The target was large ribosomal subunit protein bL21.

Target sequence: MYAVVDINSRQYIVEEGQRLLVDLQQDSPGESVEFDRVLLLGGQDDGTVVGKPTIEGAKVVADIVDHQRLKKIQVRTYKRRKNFRRHKGHRQPMTEVQISKIVTP

Starting nanobody (VHH) sequence: QVQLQESGGGLVQAGGSLRLSCAASGSNTNFDYMDWDRQAPGKQRELVATISSGGNTDYADSVKGRFTISRDNAKNTVYLQMNSLKPEDTAVYYCNAERDYPGLMGGGYWGQGTQVTVSS

In silico complex, binder last:
Amino acid sequence: MYAVVDINSRQYIVEEGQRLLVDLQQDSPGESVEFDRVLLLGGQDDGTVVGKPTIEGAKVVADIVDHQRLKKIQVRTYKRRKNFRRHKGHRQPMTEVQISKIVTP
Amino acid sequence: QVQLQESGGGLVQAGGSLRLSCAASGSNTNFDYMDWDRQAPGKQRELVATISSGGNTDYADSVKGRFTISRDNAKNTVYLQMNSLKPEDTAVYYCNAERDYPGLMGGGYWGQGTQVTVSS
């Protein structure tokens, strides 16, 4: 099961157990945050649920891991097609979260 | 859930070799990218090597020519062969796996890490 969630006008596709790097959250490490703008739920036995634009009652629960700039060294990044690493290694304050739960309605 | 488990770390003298393994288990282990990252004490985590599902590889400049990433799709396992090790390679090595979804930002799964210590 996966969810598409809108966080600060970016769309993330998430699964339970994943870590994400998102724009800085105000919560402290060790606390939880809920993202409630769930646009889509998929990979379920009974098919895909699409929001209009959001799915009421759905949310993604994540634990705050750290507020540091987590930065991968740029390893010939053209092959990964990943926009995240093109950031030249600055500097935007970011929050690493770990997805603990995808709550369905 | 997907779980990643690293192994093969240890203590080795400079100039030596180690081979790290990362086994992926759980449902839906078809990843587009698998990476090795490392973090030395007091330093930021850095990407060391990456391999795509198509077999394309890339490396940090600091390890290029010394490290080789490979994967065994039948075992859902990625390897890092580390040759000509230097004390500067001392770090905790983490396995990471990601799926690529065009137009969306994604996350990754991380292992617990395995310690590599290179003595002079």
């Amino acid at each position: 099961m996966y969810a598409v969630v809108d966080i600060n006008s970016r769309q993330y596709i998430v699964e339970e157990g994943q870590r994400l790097l998102v724009d800085l959250q105000q919560d402290s490490p060790g606390e939880s945050v809920e993202f409630d703008r769930v646009l889509l739920l998929g990979g379920q036995d009974d098919g895909t649920v699409v929001g209009k634009p959001t799915i009421e009652g759905a949310k993604v629960v994540a634990d705050i891991v750290d507020h540091q700039r987590l930065k991968k060294i740029q390893v010939r990044t053209y092959k990964r097609r990943k926009n995240f690493r093109r950031h030249k290694g600055h500097r935007q304050p970011m929050t690493e979260v770990q997805i603990s739960k995808i709550v369905t309605p | 859930q997907v779980q990643l488990q690293e192994s093969g770390g240890g203590l080795v003298q400079a100039g030596g070799s180690l081979r790290l393994s990362c086994a992926a288990s759980g449902s839906n282990t078809n990843f587009d990218y698998m990476d090795w990252d490392r973090q030395a004490p007091g330093k930021q985590r850095e990407l060391v090597a990456t391999i795509s599902s198509g077999g394309n590889t890339d490396y940090a400049d600091s390890v290029k020519g010394r490290f080789t990433i490979s994967r065994d799709n039948a075992k859902n396992t990625v390897y890092l062969q580390m040759n000509s090790l230097k004390p500067e390679d001392t770090a905790v090595y983490y396995c990471n796996a990601e799926r690529d979804y065009p137009g969306l930002m994604g996350g990754g799964y991380w292992g617990q890490g395995t310690q590599v210590t290179v003595s002079s």

All structures and effects on binding described here were computed, not measured.

The first variant carried G106A and G107V in CDR3, where both glycines had grazed target Ile13 and Leu20, and Gly107 also Gln18 and Arg19. It ranked far worse than the starting design, which remained the reference. No reliable complex was obtained, possibly because the added side chains crowded the target strands or restricted a backbone conformation that glycine allowed.

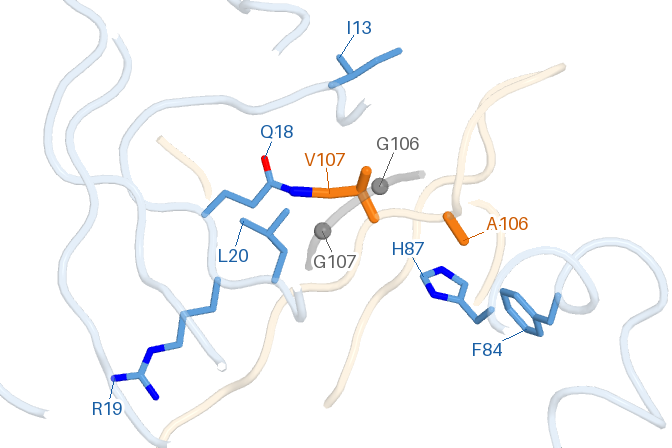
G106A and G107V near target Ile13, Gln18, Arg19 and Leu20, with old side chains gray, new ones orange and target residues blue. These views use one predicted model apiece and draw its polar contacts as dashes; the text counts only contacts that most of the models share.

Y101W and G108S altered two CDR3 residues: Tyr101 rested against target Ile13, and Gly108 formed a backbone hydrogen bond with target Arg19. The pair was predicted to improve binding and entered the reference. Both interactions persisted, and framework Gln44 gained a hydrogen bond to target Arg91. The larger indole may have covered the isoleucine better, although neither substitution was tested alone.

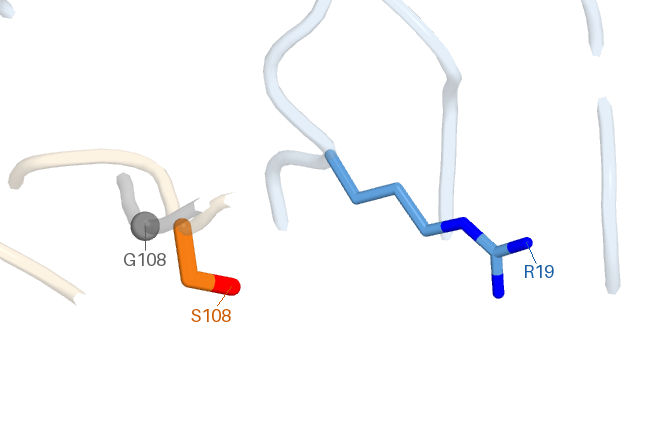
G108S beside target Arg19.

T50N changed a CDR2 residue that brushed target Arg76, while R99D replaced a CDR3 arginine salt-bridged to target Glu15. This variant was expected to be a much weaker binder and was discarded. It could not be placed reliably, plausibly because an attraction to Glu15 had become a repulsion.

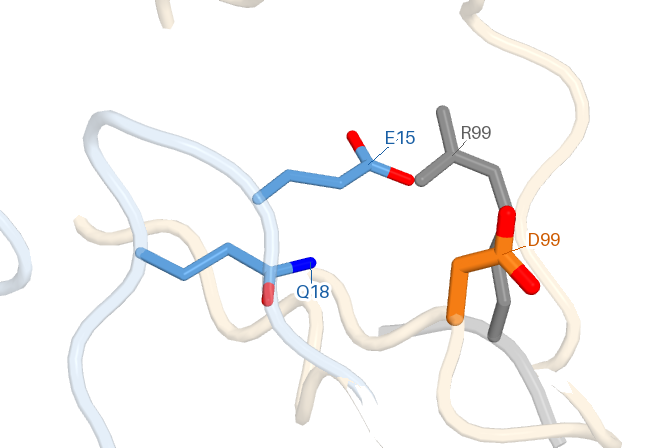
R99D, overlaid on the reference pose, with target Glu15 and Gln18.

D35N and G106T came next. In the reference, CDR1 Asp35 formed a salt bridge with target Arg76, and Gly106 lightly touched target Ile13 and Leu20. The variant ranked better and became the reference. Asn35 made no stable contact, while Thr106 added only a glancing one with target Gln18, so the contacts did not readily explain the gain.

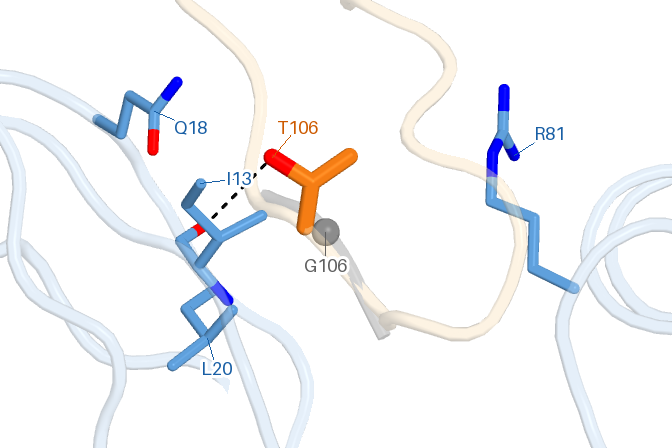
G106T with target Ile13, Gln18, Leu20 and Arg81.

E98D shortened a CDR3 residue in marginal contact with target Thr77, and L104D replaced a leucine nestled against target Val4, Gln11 and Ile13. Together they were predicted to impair binding severely and were not kept. No dependable pose emerged; the cost of burying a carboxylate against a largely nonpolar patch was a likely contributor.

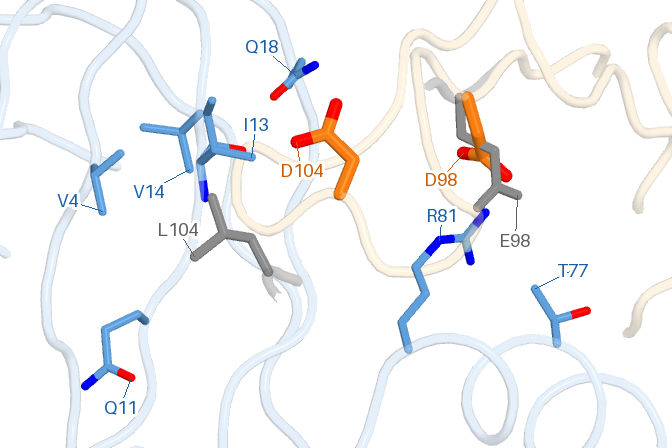
L104D and E98D, overlaid on the reference pose, with target Val4, Gln11, Ile13 and Thr77.

M105D and T106M changed adjacent CDR3 positions. Met105 lay against target Tyr12 and paired its backbone with those of Gln11 and Ile13, whereas Thr106 made only light contacts. The variant ranked far below the reference, and its binding mode was unresolved. Aspartate may have lost the packing on tyrosine and disfavored strand pairing, though bulk at position 106 could also have mattered.

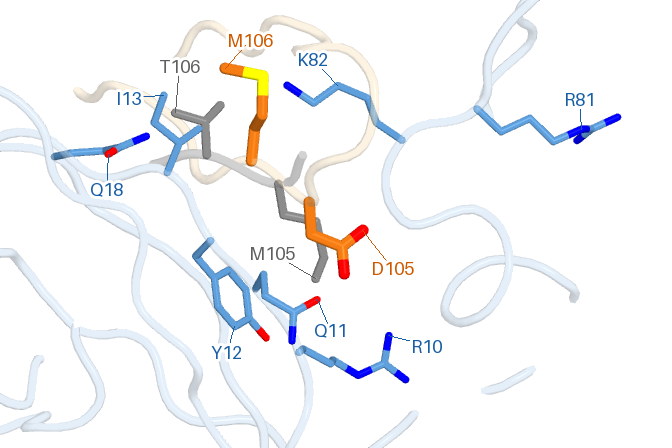
M105D and T106M with target Arg10, Gln11, Tyr12, Ile13 and Gln18.

Y33S and Y109D replaced two binder tyrosines. CDR1 Tyr33 leaned on target Arg80 and Arg81; CDR3 Tyr109 covered target Glu15, Gly17 and Gln18 and hydrogen-bonded to Glu15. A much weaker binder was expected, and the reference stood. The complex was poorly defined, perhaps because two aromatic surfaces were gone and a negative charge had been introduced near Glu15.

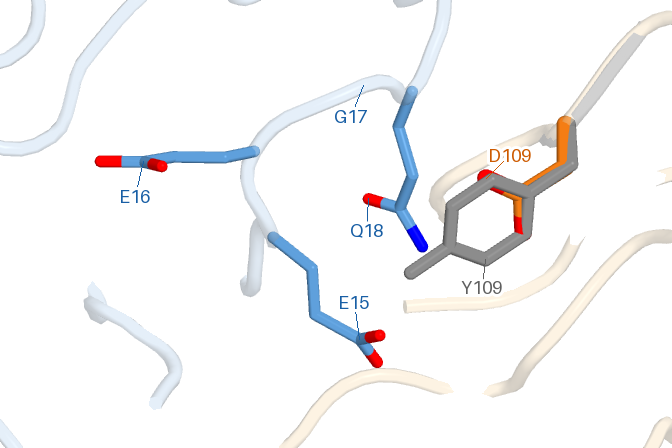
Y109D, overlaid on the reference pose, with target Glu15, Glu16, Gly17 and Gln18.

L104V shortened the leucine on target Val4, Gln11 and Ile13, and G107V enlarged the glycine that skimmed target Ile13 and Gln18 to Leu20. This combination ranked far worse and was dropped. As with the earlier variant containing G107V, no credible pose was found, which suggested that position 107 accommodated valine poorly.

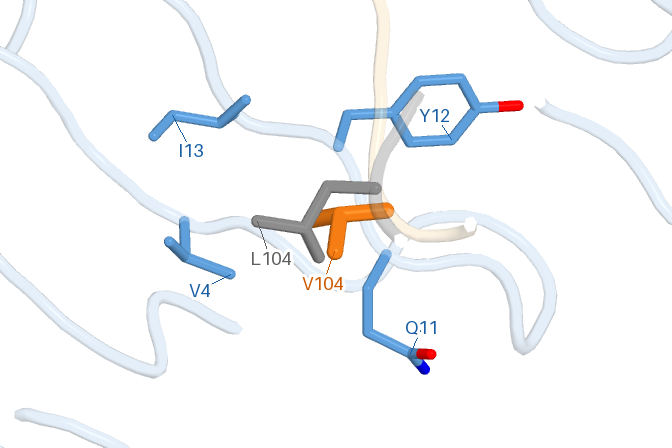
L104V, overlaid on the reference pose, with target Val4, Gln11, Tyr12 and Ile13.

Y33E put an acid where tyrosine had met target Arg80 and Arg81, while T106G removed the threonine bordering target Ile13, Gln18 and Leu20. The substitutions were predicted to impair binding greatly and were rejected. The binder shifted, Glu33 found no stable partner, Gly106 no longer reached Gln18, and CDR2 Asp58 settled against target Val75. Loss of either original side chain could have been responsible.

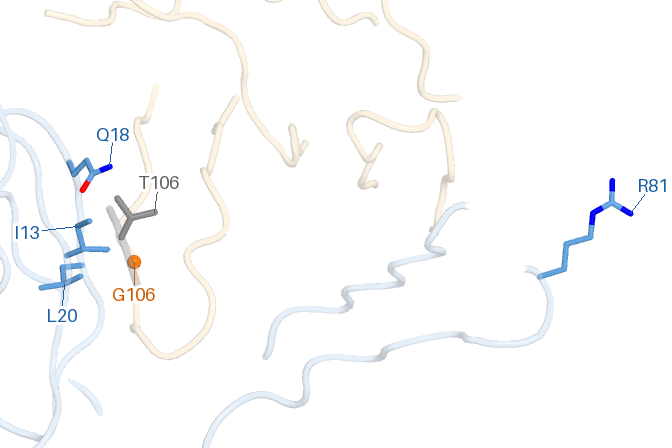
T106G with target Ile13, Gln18, Leu20 and Arg81.

E98Y was combined with L104V, at positions that had respectively grazed target Thr77 and covered target Val4, Gln11 and Ile13. The variant ranked worse and was set aside. In a shifted pose, Tyr98 brushed target Arg76, Val104 met target Tyr12 and Ile13, and binder Tyr33 lost its packing on target Arg80. Valine may have been too short to reach Val4.

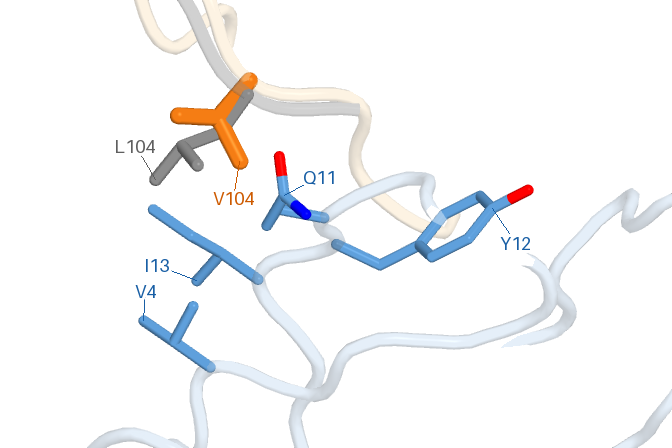
L104V with target Val4, Gln11, Tyr12 and Ile13.

S108Q and Y109E altered the serine backbone-bonded to target Arg19 and the tyrosine lying over target Glu15, Gly17 and Gln18. The result was expected to be a far weaker binder, leaving the reference unchanged. No trustworthy complex was modelled. As with Y109D, exchanging a ring for an acid beside Glu15 was a plausible cause.

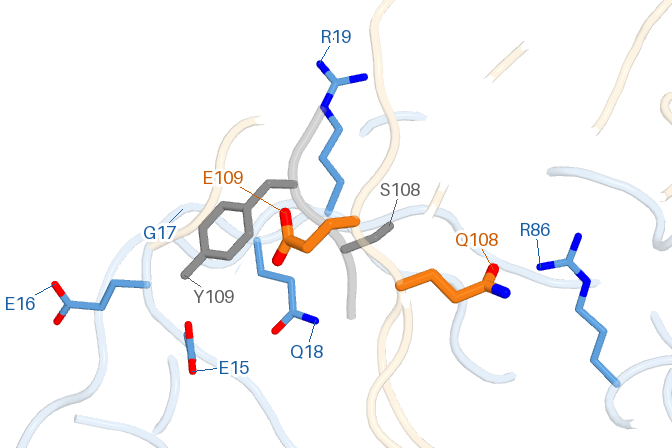
Y109E and S108Q with target Glu15, Gly17, Gln18 and Arg19.

Y33E, W101Y and T106S were introduced together. Tyr33 had contacted target Arg80 and Arg81, Trp101 had rested on target Ile13, and Thr106 had skimmed that residue, Gln18 and Leu20. Binding was predicted to be impaired, and none was retained. The pose moved, with Tyr101 still on Ile13 and Ser106 in light contact. Glu33 formed a salt bridge with Arg80, which apparently did not compensate for the smaller side chains.

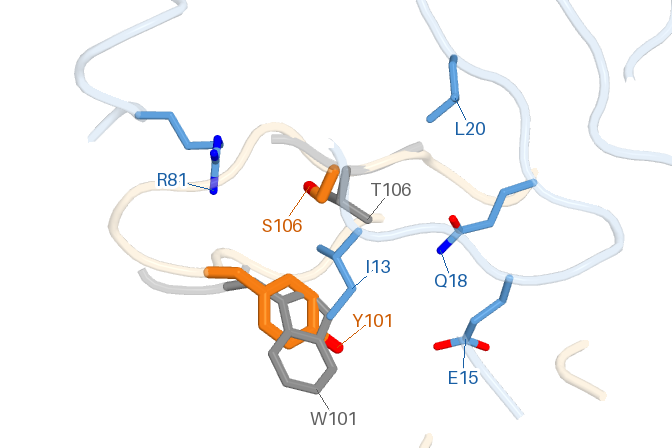
T106S and W101Y with target Ile13, Glu15, Gln18, Leu20 and Arg81.

T106S was then paired with S108Q, changing the same lightly engaged threonine and the serine bonded to target Arg19. The variant ranked about level with the reference and did not replace it. Despite a shift in pose, Ser106 still grazed target Ile13 and Leu20, and Gln108 kept the backbone bond. A main-chain interaction probably made position 108 tolerant, which further implicated Y109E in the earlier S108Q variant.

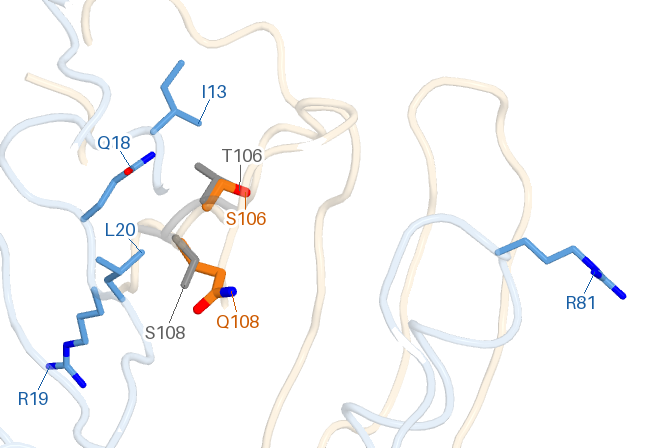
S108Q and T106S with target Ile13, Gln18, Arg19 and Leu20.

D58Q affected a CDR2 residue without a lasting contact, and M105E the methionine set against target Tyr12 and backbone-paired with Gln11 and Ile13. They were predicted to impair binding sharply and were not adopted. The binder's position was again uncertain, echoing the M105D variant and suggesting that an acid could not stand in for methionine's nonpolar surface.

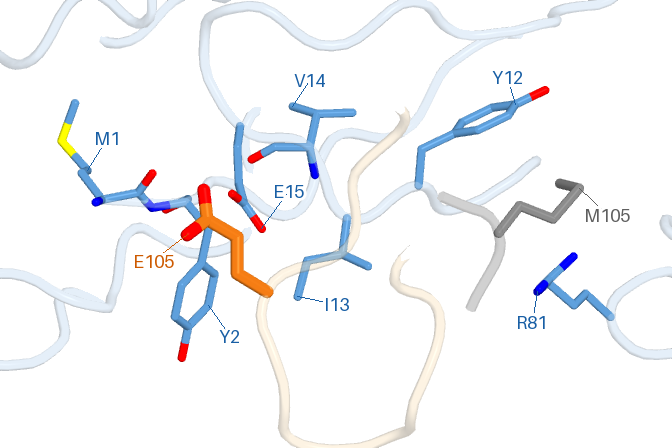
M105E, overlaid on the reference pose, with target Tyr2, Tyr12, Ile13 and Val14.

Y33K, G107R and Y109D placed charges at positions that had touched, respectively, target Arg80 and Arg81; Ile13 and Gln18 to Leu20; and Glu15, Gly17 and Gln18. The variant ranked much worse than the reference. It adopted a different pose, with Arg107 salt-bridged to target Asp66, Lys33 near the like-charged target Arg91, and Asp109 disengaged. The original site probably could not accommodate this combination.

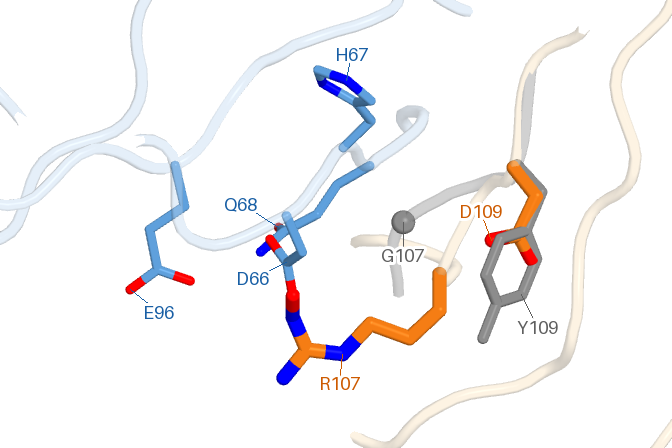
Y109D and G107R, with the old binder overlaid on the new pose, near target Asp66, His67, Gln68 and Glu96.

G54D in CDR2 and P102R in CDR3 changed residues with no persistent contact, while Y109F removed the hydroxyl from the tyrosine hydrogen-bonded to target Glu15. This variant was expected to be a stronger binder and became the reference. Phe109 kept the packing on target Glu15, Gly17 and Gln18, and Asp54 and Arg102 remained unengaged. Binder Trp101 gained contact with target Tyr2, whereas Leu104 and Met105 lost theirs with target Gln11. The hydroxyl appeared dispensable, but the gain could not be assigned to one substitution.

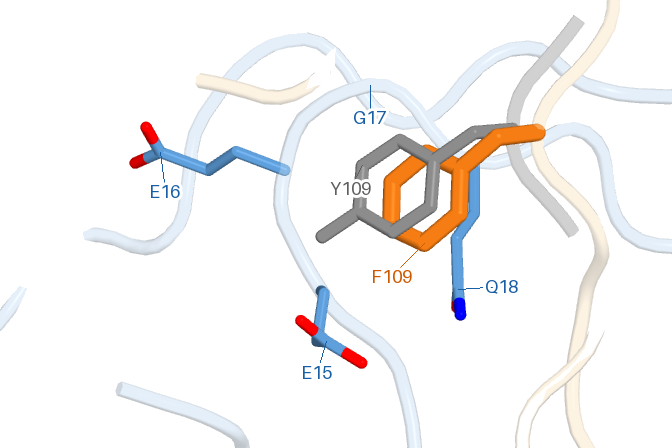
Y109F with target Glu15, Glu16, Gly17 and Gln18.

Y33E and T106S were applied to this reference, in which Tyr33 had no stable contact and Thr106 lay against target Ile13 and hydrogen-bonded to its backbone. The variant ranked worse and was not kept. Ser106 preserved both interactions and Glu33 gained a salt bridge with target Arg80, so the contacts left the decline unexplained.

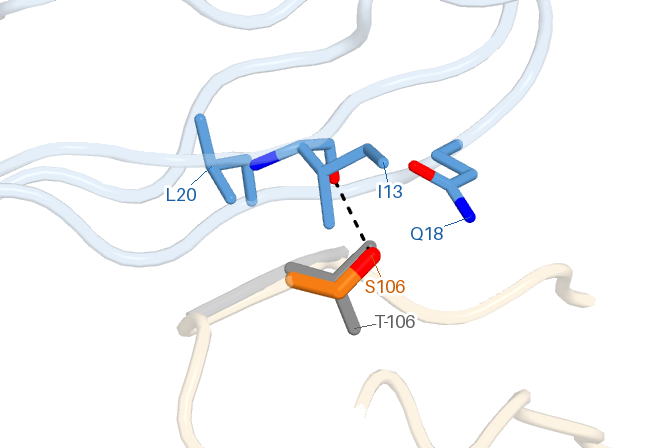
T106S with target Ile13, Gln18 and Leu20.

The best design overall carried D35N, G54D, Y101W, P102R, G106T, G108S and Y109F. It ranked far better than the starting nanobody, and its interface was predicted with confidence.

Final sequence: QVQLQESGGGLVQAGGSLRLSCAASGSNTNFDYMNWDRQAPGKQRELVATISSDGNTDYADSVKGRFTISRDNAKNTVYLQMNSLKPEDTAVYYCNAERDWRGLMTGSFWGQGTQVTVSS

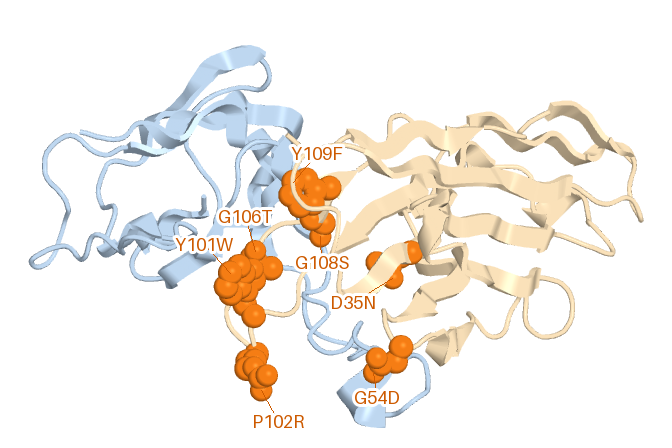
The final complex, with the target pale blue, the binder pale orange and side chains differing from the start as orange spheres.

The predictions favored a binder whose CDR3 paired with the target's strands, through backbone bonds from Met105 and Thr106 to target Ile13 and from Ser108 to target Arg19. Around these, they favored nonpolar side chains: tryptophan at 101 on target Tyr2 and Ile13, leucine at 104, methionine at 105 on target Arg10 and Tyr12, and an aromatic ring at 109 over target Glu15, Gly17 and Gln18. Threonine suited position 106 and glycine 107, while 108 appeared permissive. Binder Arg99 complemented target Glu15. From the framework, Asp37 and Arg45 formed salt bridges with target Arg76 and Glu96, and Leu47 and Trp110 rested on target Arg76 and Arg19, although these four were never varied.

With the caveat that substitutions were always tested in combination, the predictions disfavored acids at binder positions 99, 104, 105 and 109, valine at 104, and bulky residues at 107. Every variant that replaced Tyr33 also ranked worse, even when the replacement formed a new salt bridge.